# Designing a minibinder for a sunflower protein

The target is the reverse transcriptase zinc-binding domain-containing protein from Helianthus annuus, possibly just one domain of it.

Target sequence: MVAWRVFHDRFPTADALARRNIPVATQVCSICETNIESIDHLFTGCPKFMDVWQLVFSWCRVPSFFAFHARDLLSYHLTAKNGARVRKAFYAVVLTTFWSIWRARNNHVFNHKQVWVRKIMEEIKVMSYLWITNRSRMADMSWDSWVDLMQLKWDSLGFLYFGRMYSDTLSQLLDLC

Starting binder: MELLEDRVYDVIFNDGTPMTLRVRVFRDGGVYTVEFELSEGDRVVQSRSFRSKSEAEKERKLDIAEVFVRVVNRRVQ

The two are predicted to dock like this:
């Protein structure tokens, strides 16, 4: 599983920087402007990014999920009743979502870009498609099939998806941050 | 142990399923306990409990629930 300490190193939120005595202009989340920017707020409590998660869950055909901590989102795939192949594919989408949210937050903070939930969602679809198709023996999955009904295609991906893809995907996502 | 808050929200999940979210706050010896119960009718589907001496952390848990209800219910089915 993900080492929680390593995950925190990839997402240095304003509250974490302040705890390390690194000067920050404000610890308030620049997206919602109502709460301290912590990992848990950014990924579970910020309204715009919570909306991203709801779109991801609808796309992946998994239930809405009430998360309090970023770790809850990282473990959600373990509660699914689907086969192990589908669970690992969903976990890859979850990891891509964390990365895309962080990119959108950084573009907002450092480049003054608006946060558009639908643009983030499209990035997640593209990035997760590229990642999974580059790591799977079934690299022939069409873009249209991925965008429309991800779960219906995953039963054909085979068993190698479970061990190596899970580990490699997480390591590479953390390296990209 | 003293019950401070008992809130009930109606939530519609992304598949149209009506759910009830109940949030209760207790206090005992300066420690807050925040309990969440998400139910489909009489069936509890998710239950979480958090304890903290921090009033700010207690308020953050309550805020997450209200944001969740607002965001999930806002969606067009």
């Amino acid at each position: 599983m993900v080492a929680w300490r390593v995950f925190h190193d990839r997402f240095p939120t304003a509250d974490a920087l302040a705890r390390r005595n690194i000067p920050v202009a404000t610890q308030v989340c620049s997206i919602c402007e109502t709460n301290i920017e912590s990992i848990d707020h950014l990924f579970t409590g910020c309204p715009k990014f919570m909306d991203v998660w709801q779109l991801v869950f609808s796309w992946c055909r998994v239930p809405s999920f009430f998360a309090f901590h970023a770790r809850d989102l990282l473990s959600y795939h373990l509660t699914a009743k689907n086969g192990a192949r589908v669970r690992k594919a969903f976990y890859a989408v979850v990891l891509t979502t964390f990365w895309s949210i962080w990119r959108a937050r950084n573009n907002h903070v450092f480049n003054h870009k608006q946060v558009w939930v639908r643009k983030i969602m499209e990035e997640i679809k593209v990035m997760s498609y590229l990642w999974i198709t580059n790591r799977s023996r079934m690299a022939d999955m069409s873009w249209d099939s991925w965008v429309d009904l991800m779960q219906l295609k995953w039963d054909s991906l085979g068993f190698l998806y479970f061990g190596r893809m899970y580990s490699d995907t997480l390591s590479q996502l953390l390296d990209l941050c | 142990m003293e019950l401070l808050e008992d809130r009930v929200y109606d939530v519609i999940f992304n598949d149209g399923t009506p759910m009830t979210l109940r949030v209760r706050v207790f206090r005992d010896g300066g420690v807050y306990t925040v309990e969440f119960e998400l139910s489909e009718g009489d069936r509890v589907v998710q239950s979480r409990s958090f304890r903290s001496k921090s009033e700010a952390e207690k308020e953050r848990k309550l805020d997450i629930a209200e944001v969740f209800v607002r965001v999930v219910n806002r969606r067009v089915q």

All structures and outcomes here are model predictions, not laboratory measurements.

## Trial 1: Phe13Tyr and Leu38Ile

How do Phe13Tyr and Leu38Ile affect binding?

Prediction: Positively, and this becomes the current lead.

On the binder's first strand, Tyr13 rests against target Ser64, as phenylalanine did. On the third strand, Ile38 reaches target Phe66, where leucine had no steady contact. Binder Leu21 loses Phe66, while Ile64 and Ala65 pick up target contacts. The new hydrophobic packing may help, but neither replacement can be credited alone.

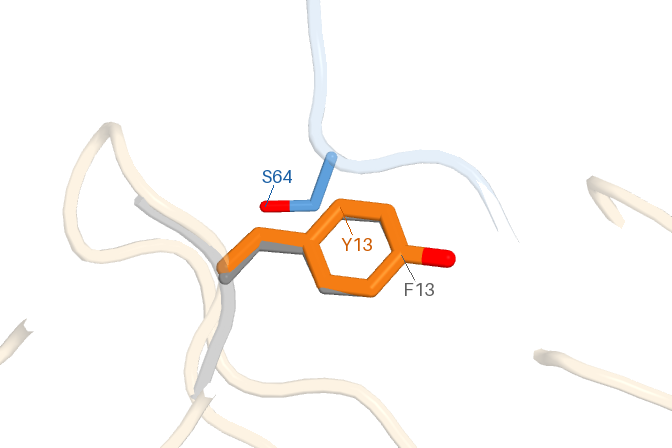
Phe13Tyr beside target Ser64, with the old side chain gray, the new one orange and target residues blue. In every panel, a dashed line is a polar contact in that particular model; the text counts only contacts that most of the models share.

## Trial 2: Ile64Gln and Ala65Glu

Do Ile64Gln and Ala65Glu make the binder grip better?

Prediction: No, it binds far worse.

In the lead, binder helix residue Ile64 touches target Gly45, Phe66 and Phe68, and Ala65 touches Phe66. The variant has no reliable placement on the target. Burying polar groups against these rings, especially a charged glutamate, is probably costly.

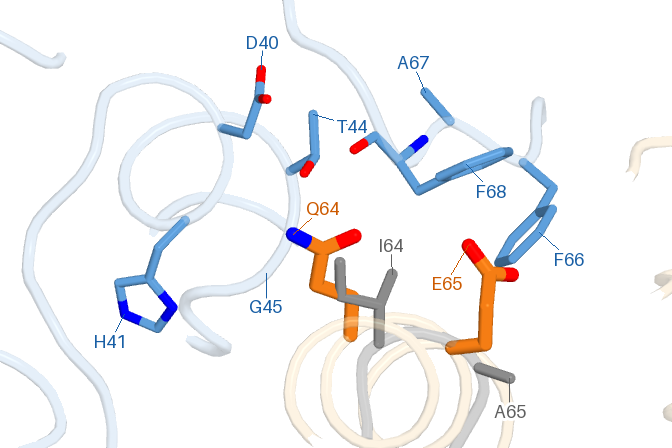
Ile64Gln and Ala65Glu overlaid on the earlier pose, near target Thr44, Gly45, Phe66 and Phe68.

## Trial 3: Val67Ser and Arg75His

Is binding preserved, improved or reduced after Val67Ser and Arg75His?

Prediction: Improved, so both are carried forward.

On the binder helix, Ser67 keeps valine's contact with target Met50 but loses Pro47. His75 trades arginine's salt bridge to target Asp51 for a hydrogen bond and close packing, and still touches Gln54 and Leu55. Binder Leu21 regains target Phe66 as a few other contacts lapse. The compact ring may suit this target helix, though the two effects cannot be separated.

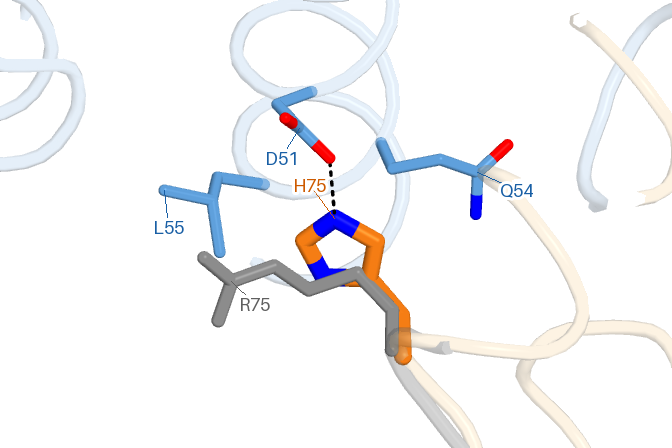
Arg75His with target Asp51, Gln54 and Leu55.

## Trial 4: Ile38Trp

True or false: relative to the current lead, Ile38Trp favors binding.

Prediction: False; it disfavors binding.

Tryptophan keeps isoleucine's contact with target Phe66 and adds target Phe68. However, binder Gln46 loses its packing and its hydrogen bond to the Phe66 backbone. The bulky ring seems to gain surface at a useful neighbor's expense.

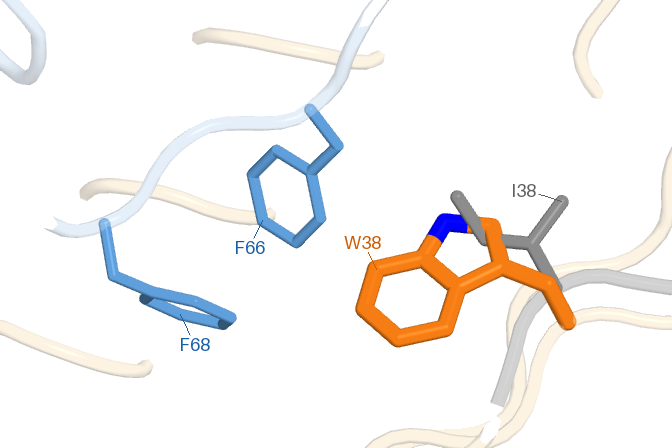
Ile38Trp with target Phe66 and Phe68.

## Trial 5: Ala65Lys and His75Asn

What do Ala65Lys and His75Asn do to binding?

Prediction: They weaken it sharply.

The model cannot place this binder with confidence. Ala65 only grazes target Phe66 in the lead, and lysine would put a long, charged chain near that ring. Asparagine offers less surface than histidine to target Asp51, Gln54 and Leu55. Either could be responsible.

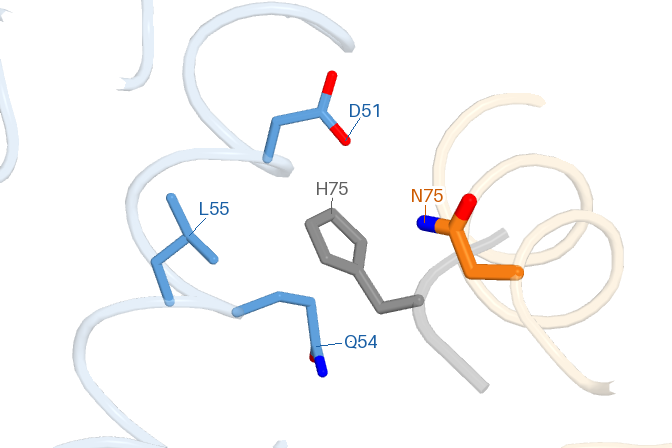
His75Asn overlaid on the earlier pose, with target Asp51, Gln54 and Leu55.

## Trial 6: Arg48Thr and Phe68Met

Does the binder hold on better with Arg48Thr and Phe68Met?

Prediction: No, much worse.

On the binder's fourth strand, Thr48 still touches target Phe68 but cannot form arginine's salt bridge to Asp72. On the helix, Met68 meets target Met50, Phe66 and Phe68, whereas phenylalanine met Phe65 and Phe66. The binder shifts, and its Leu21, Phe36 and Gln46 lose their packing against Phe66 as other residues move in. Both the charge pair and the rigid ring may help hold the original position.

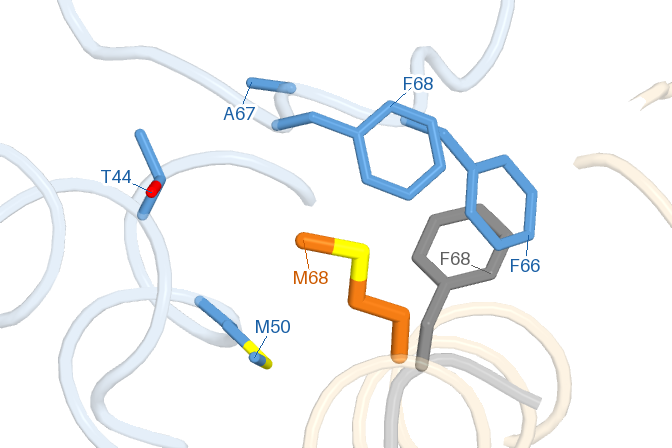
Phe68Met with the old binder overlaid on the new pose, near target Met50, Phe66 and Phe68.

## Trial 7: Asn14Ser and Phe36Arg

Do Asn14Ser and Phe36Arg preserve, improve or reduce binding?

Prediction: They reduce it greatly.

In a binder loop, Asn14 hydrogen-bonds to the backbone of target Val62 and Ser64. Serine loses these bonds and only brushes Ser58. On the third strand, Arg36 keeps phenylalanine's contacts with target Phe66 and Phe68 and adds a bond to the Phe66 backbone, but brings charge into a hydrophobic patch. Both replacements could hurt.

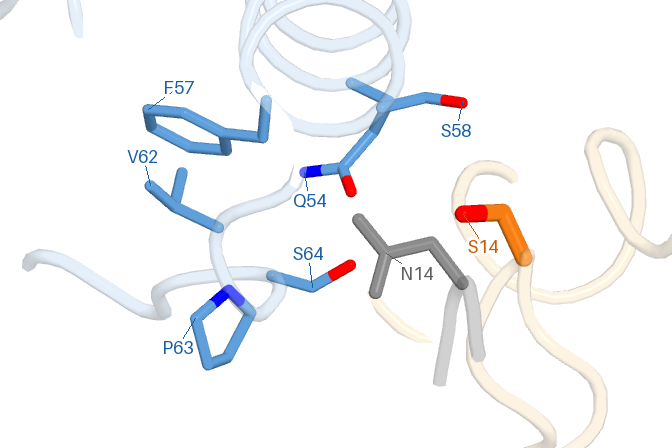
Asn14Ser with target Ser58, Val62, Pro63 and Ser64.

## Trial 8: Tyr13Ser and Asp63Arg

True or false: Tyr13Ser with Asp63Arg favors binding over the current lead.

Prediction: False; the pair strongly disfavors it.

Ser13 swaps the ring's packing against target Ser64 for a hydrogen bond to its backbone, and binder Asn14 stops packing there too. Binder helix position 63 hardly meets target Asn35 with either side chain. The missing ring is the likelier cause, though the charge reversal may contribute.

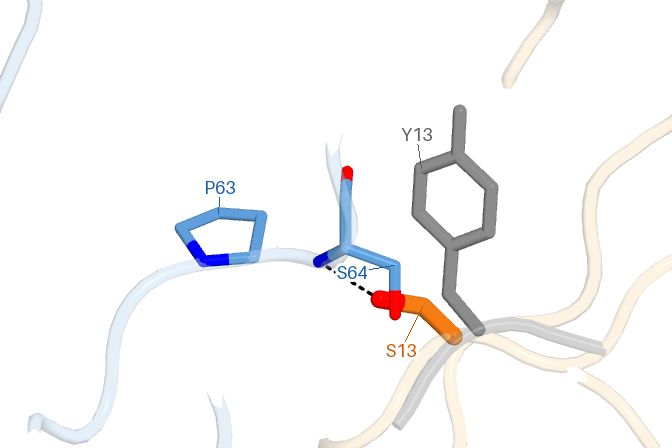
Tyr13Ser with target Pro63 and Ser64.

## Trial 9: Val71Ile

How does binding respond to Val71Ile?

Prediction: Negatively.

Binder Val71 nestles against Pro47, Met50 and Asp51 on a target helix. Isoleucine keeps Met50 and Asp51 but loses Pro47. Even one extra carbon appears to spoil the fit.

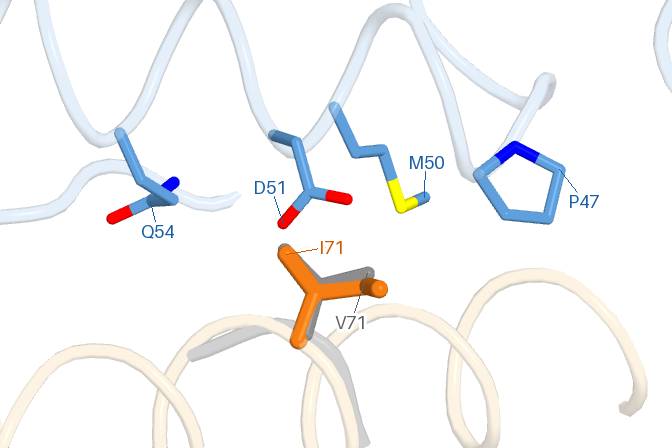
Val71Ile with target Pro47, Met50, Asp51 and Gln54.

## Trial 10: Tyr13Leu

Does Tyr13Leu strengthen binding?

Prediction: No, binding falls steeply.

Leucine makes only glancing contact with target Ser64, although binder Val72 now reaches that residue. This lone replacement suggests that position 13 needs a broad, flat ring and that hydrophobicity is not enough.

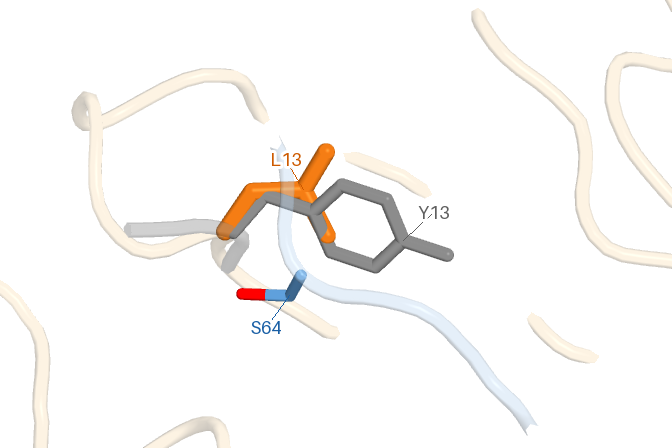
Tyr13Leu beside target Ser64.

## Trial 11: Val72Thr and Arg74Tyr

Is binding preserved, improved or reduced following Val72Thr and Arg74Tyr?

Prediction: Reduced.

On the binder helix, Thr72 touches target Gln54 just as valine did. Tyr74 gives up arginine's salt bridge to target Asp51 and finds no steady partner, while binder His75 loses its packing against Asp51. The lost charge pair is a plausible but unisolated cause.

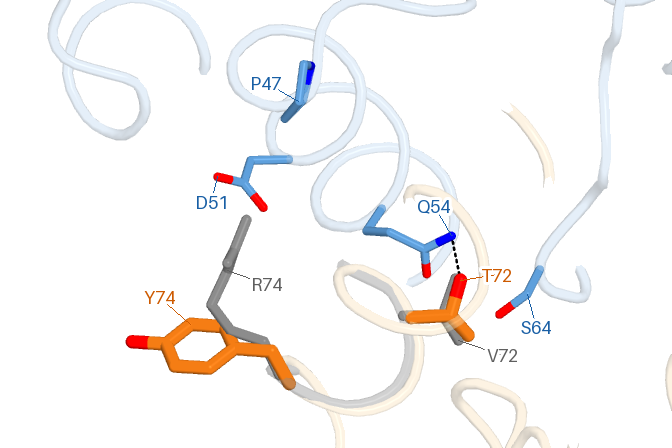
Val72Thr and Arg74Tyr with target Pro47, Asp51, Gln54 and Ser64.

## Trial 12: Val71Phe

True or false: Val71Phe favors binding compared with the current lead.

Prediction: False; it disfavors binding heavily.

No dependable bound arrangement emerges. Together with the milder setback from isoleucine, this suggests that the space against target Pro47, Met50 and Asp51 fits valine and little more.

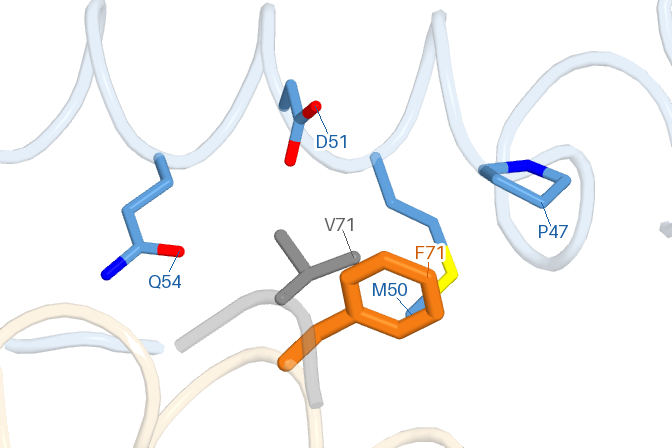
Val71Phe with target Pro47, Met50, Asp51 and Gln54.

## Trial 13: Asp63Asn and Phe68Ser

How is binding affected by Asp63Asn and Phe68Ser?

Prediction: Very negatively.

The binder's position becomes uncertain. In the lead, its Asp63 only skims target Asn35, while its Phe68 lies against target Phe65 and Phe66. Losing that aromatic packing looks like the greater disturbance.

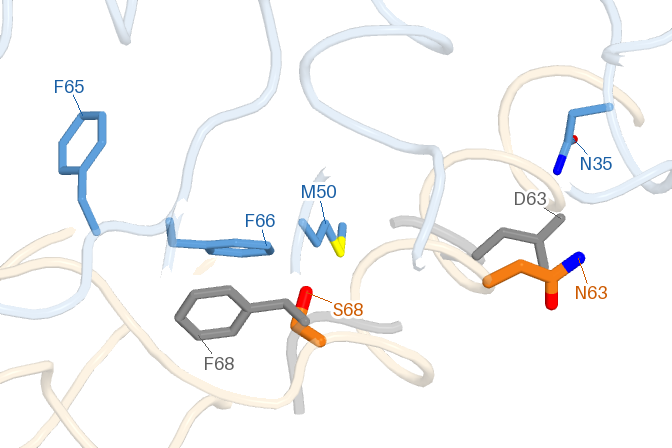
Phe68Ser and Asp63Asn overlaid on the earlier pose, with target Asn35, Met50, Phe65 and Phe66.

## Trial 14: Phe68Ser

Does Phe68Ser alone give better binding?

Prediction: No, it is far worse than the current lead.

Again the model finds no convincing placement, so this replacement is sufficient to do the damage. A small, polar serine presumably cannot cover target Phe65 and Phe66 as the ring does.

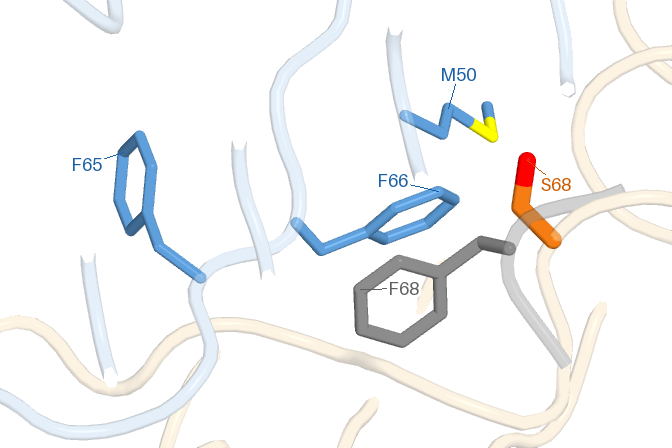
Phe68Ser overlaid on the earlier pose, with target Met50, Phe65 and Phe66.

## Trial 15: Ile64His

Does Ile64His leave binding preserved, improved or reduced?

Prediction: Improved, making this the current lead.

Isoleucine touched target Phe66 and Phe68. Histidine gives up Phe66, keeps Phe68, adds Thr44, Gly45 and Met50, and hydrogen-bonds to the backbone of Thr44 and Ala67. Binder Arg48 also gains a hydrogen bond to target His69. A ring with polar nitrogens seems able both to fill this site and to satisfy the backbone lining it.

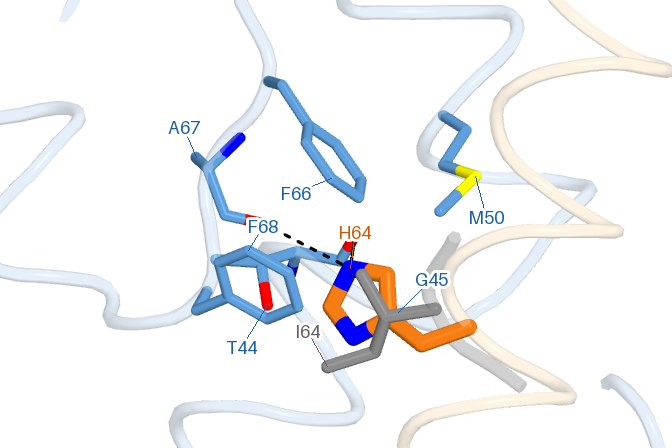
Ile64His with target Thr44, Gly45, Met50, Phe66, Ala67 and Phe68.

## Trial 16: Tyr13Phe and His64Phe

True or false: relative to the current lead, Tyr13Phe and His64Phe favor binding.

Prediction: False; they disfavor it.

Phe13 still rests against target Ser64. Phe64 touches target Gly45, Met50, Phe66 and Phe68 but cannot make histidine's hydrogen bonds. Binder Leu21 also loses target Phe66, and Arg48 its bond to His69. The missing polar bonds probably matter, though tyrosine's hydroxyl may too.

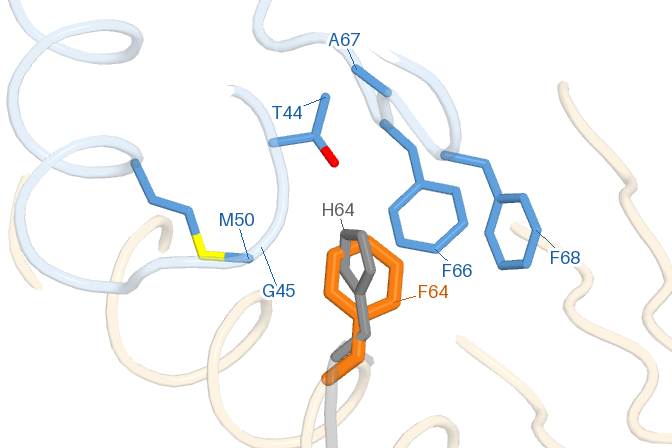
His64Phe with target Thr44, Gly45, Met50, Phe66, Ala67 and Phe68.

## The resulting design

The best design comes from trial 15 and carries Phe13Tyr, Leu38Ile, Ile64His, Val67Ser and Arg75His. It is predicted to bind far better than the starting design, with a confidently modelled interface.

Final binder: MELLEDRVYDVIYNDGTPMTLRVRVFRDGGVYTVEFEISEGDRVVQSRSFRSKSEAEKERKLDHAESFVRVVNRHVQ

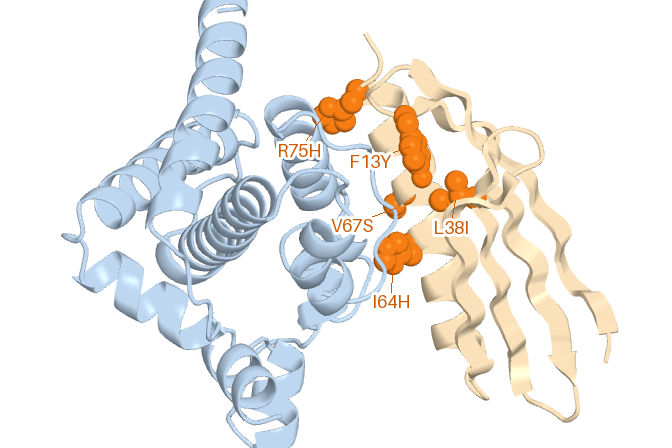
The final complex, with the target pale blue, the binder pale orange and side chains that differ from the start as orange spheres.

## What this target wants

The predictions favor hydrophobic cover for the target loop carrying Phe65, Phe66 and Phe68. Binder Phe68 is central, supported by Leu21, Phe36, Ile38 and Phe50. Along the same loop, they favor an aromatic ring at binder position 13, backbone hydrogen bonds from Asn14 and Gln46, and a histidine at 64 that both packs and hydrogen-bonds.

Against the target helix, they favor a compact valine at binder position 71. The best design also pairs its Arg74 and His75 with target Asp51, and its Arg48 with target Asp72, though these are tested only in combined replacements.

The predictions argue against extra bulk at binder positions 38 and 71 and against removing the ring at 13 or 68. Less certainly, they disfavor charge at 36 or 65, beside the target's phenylalanines.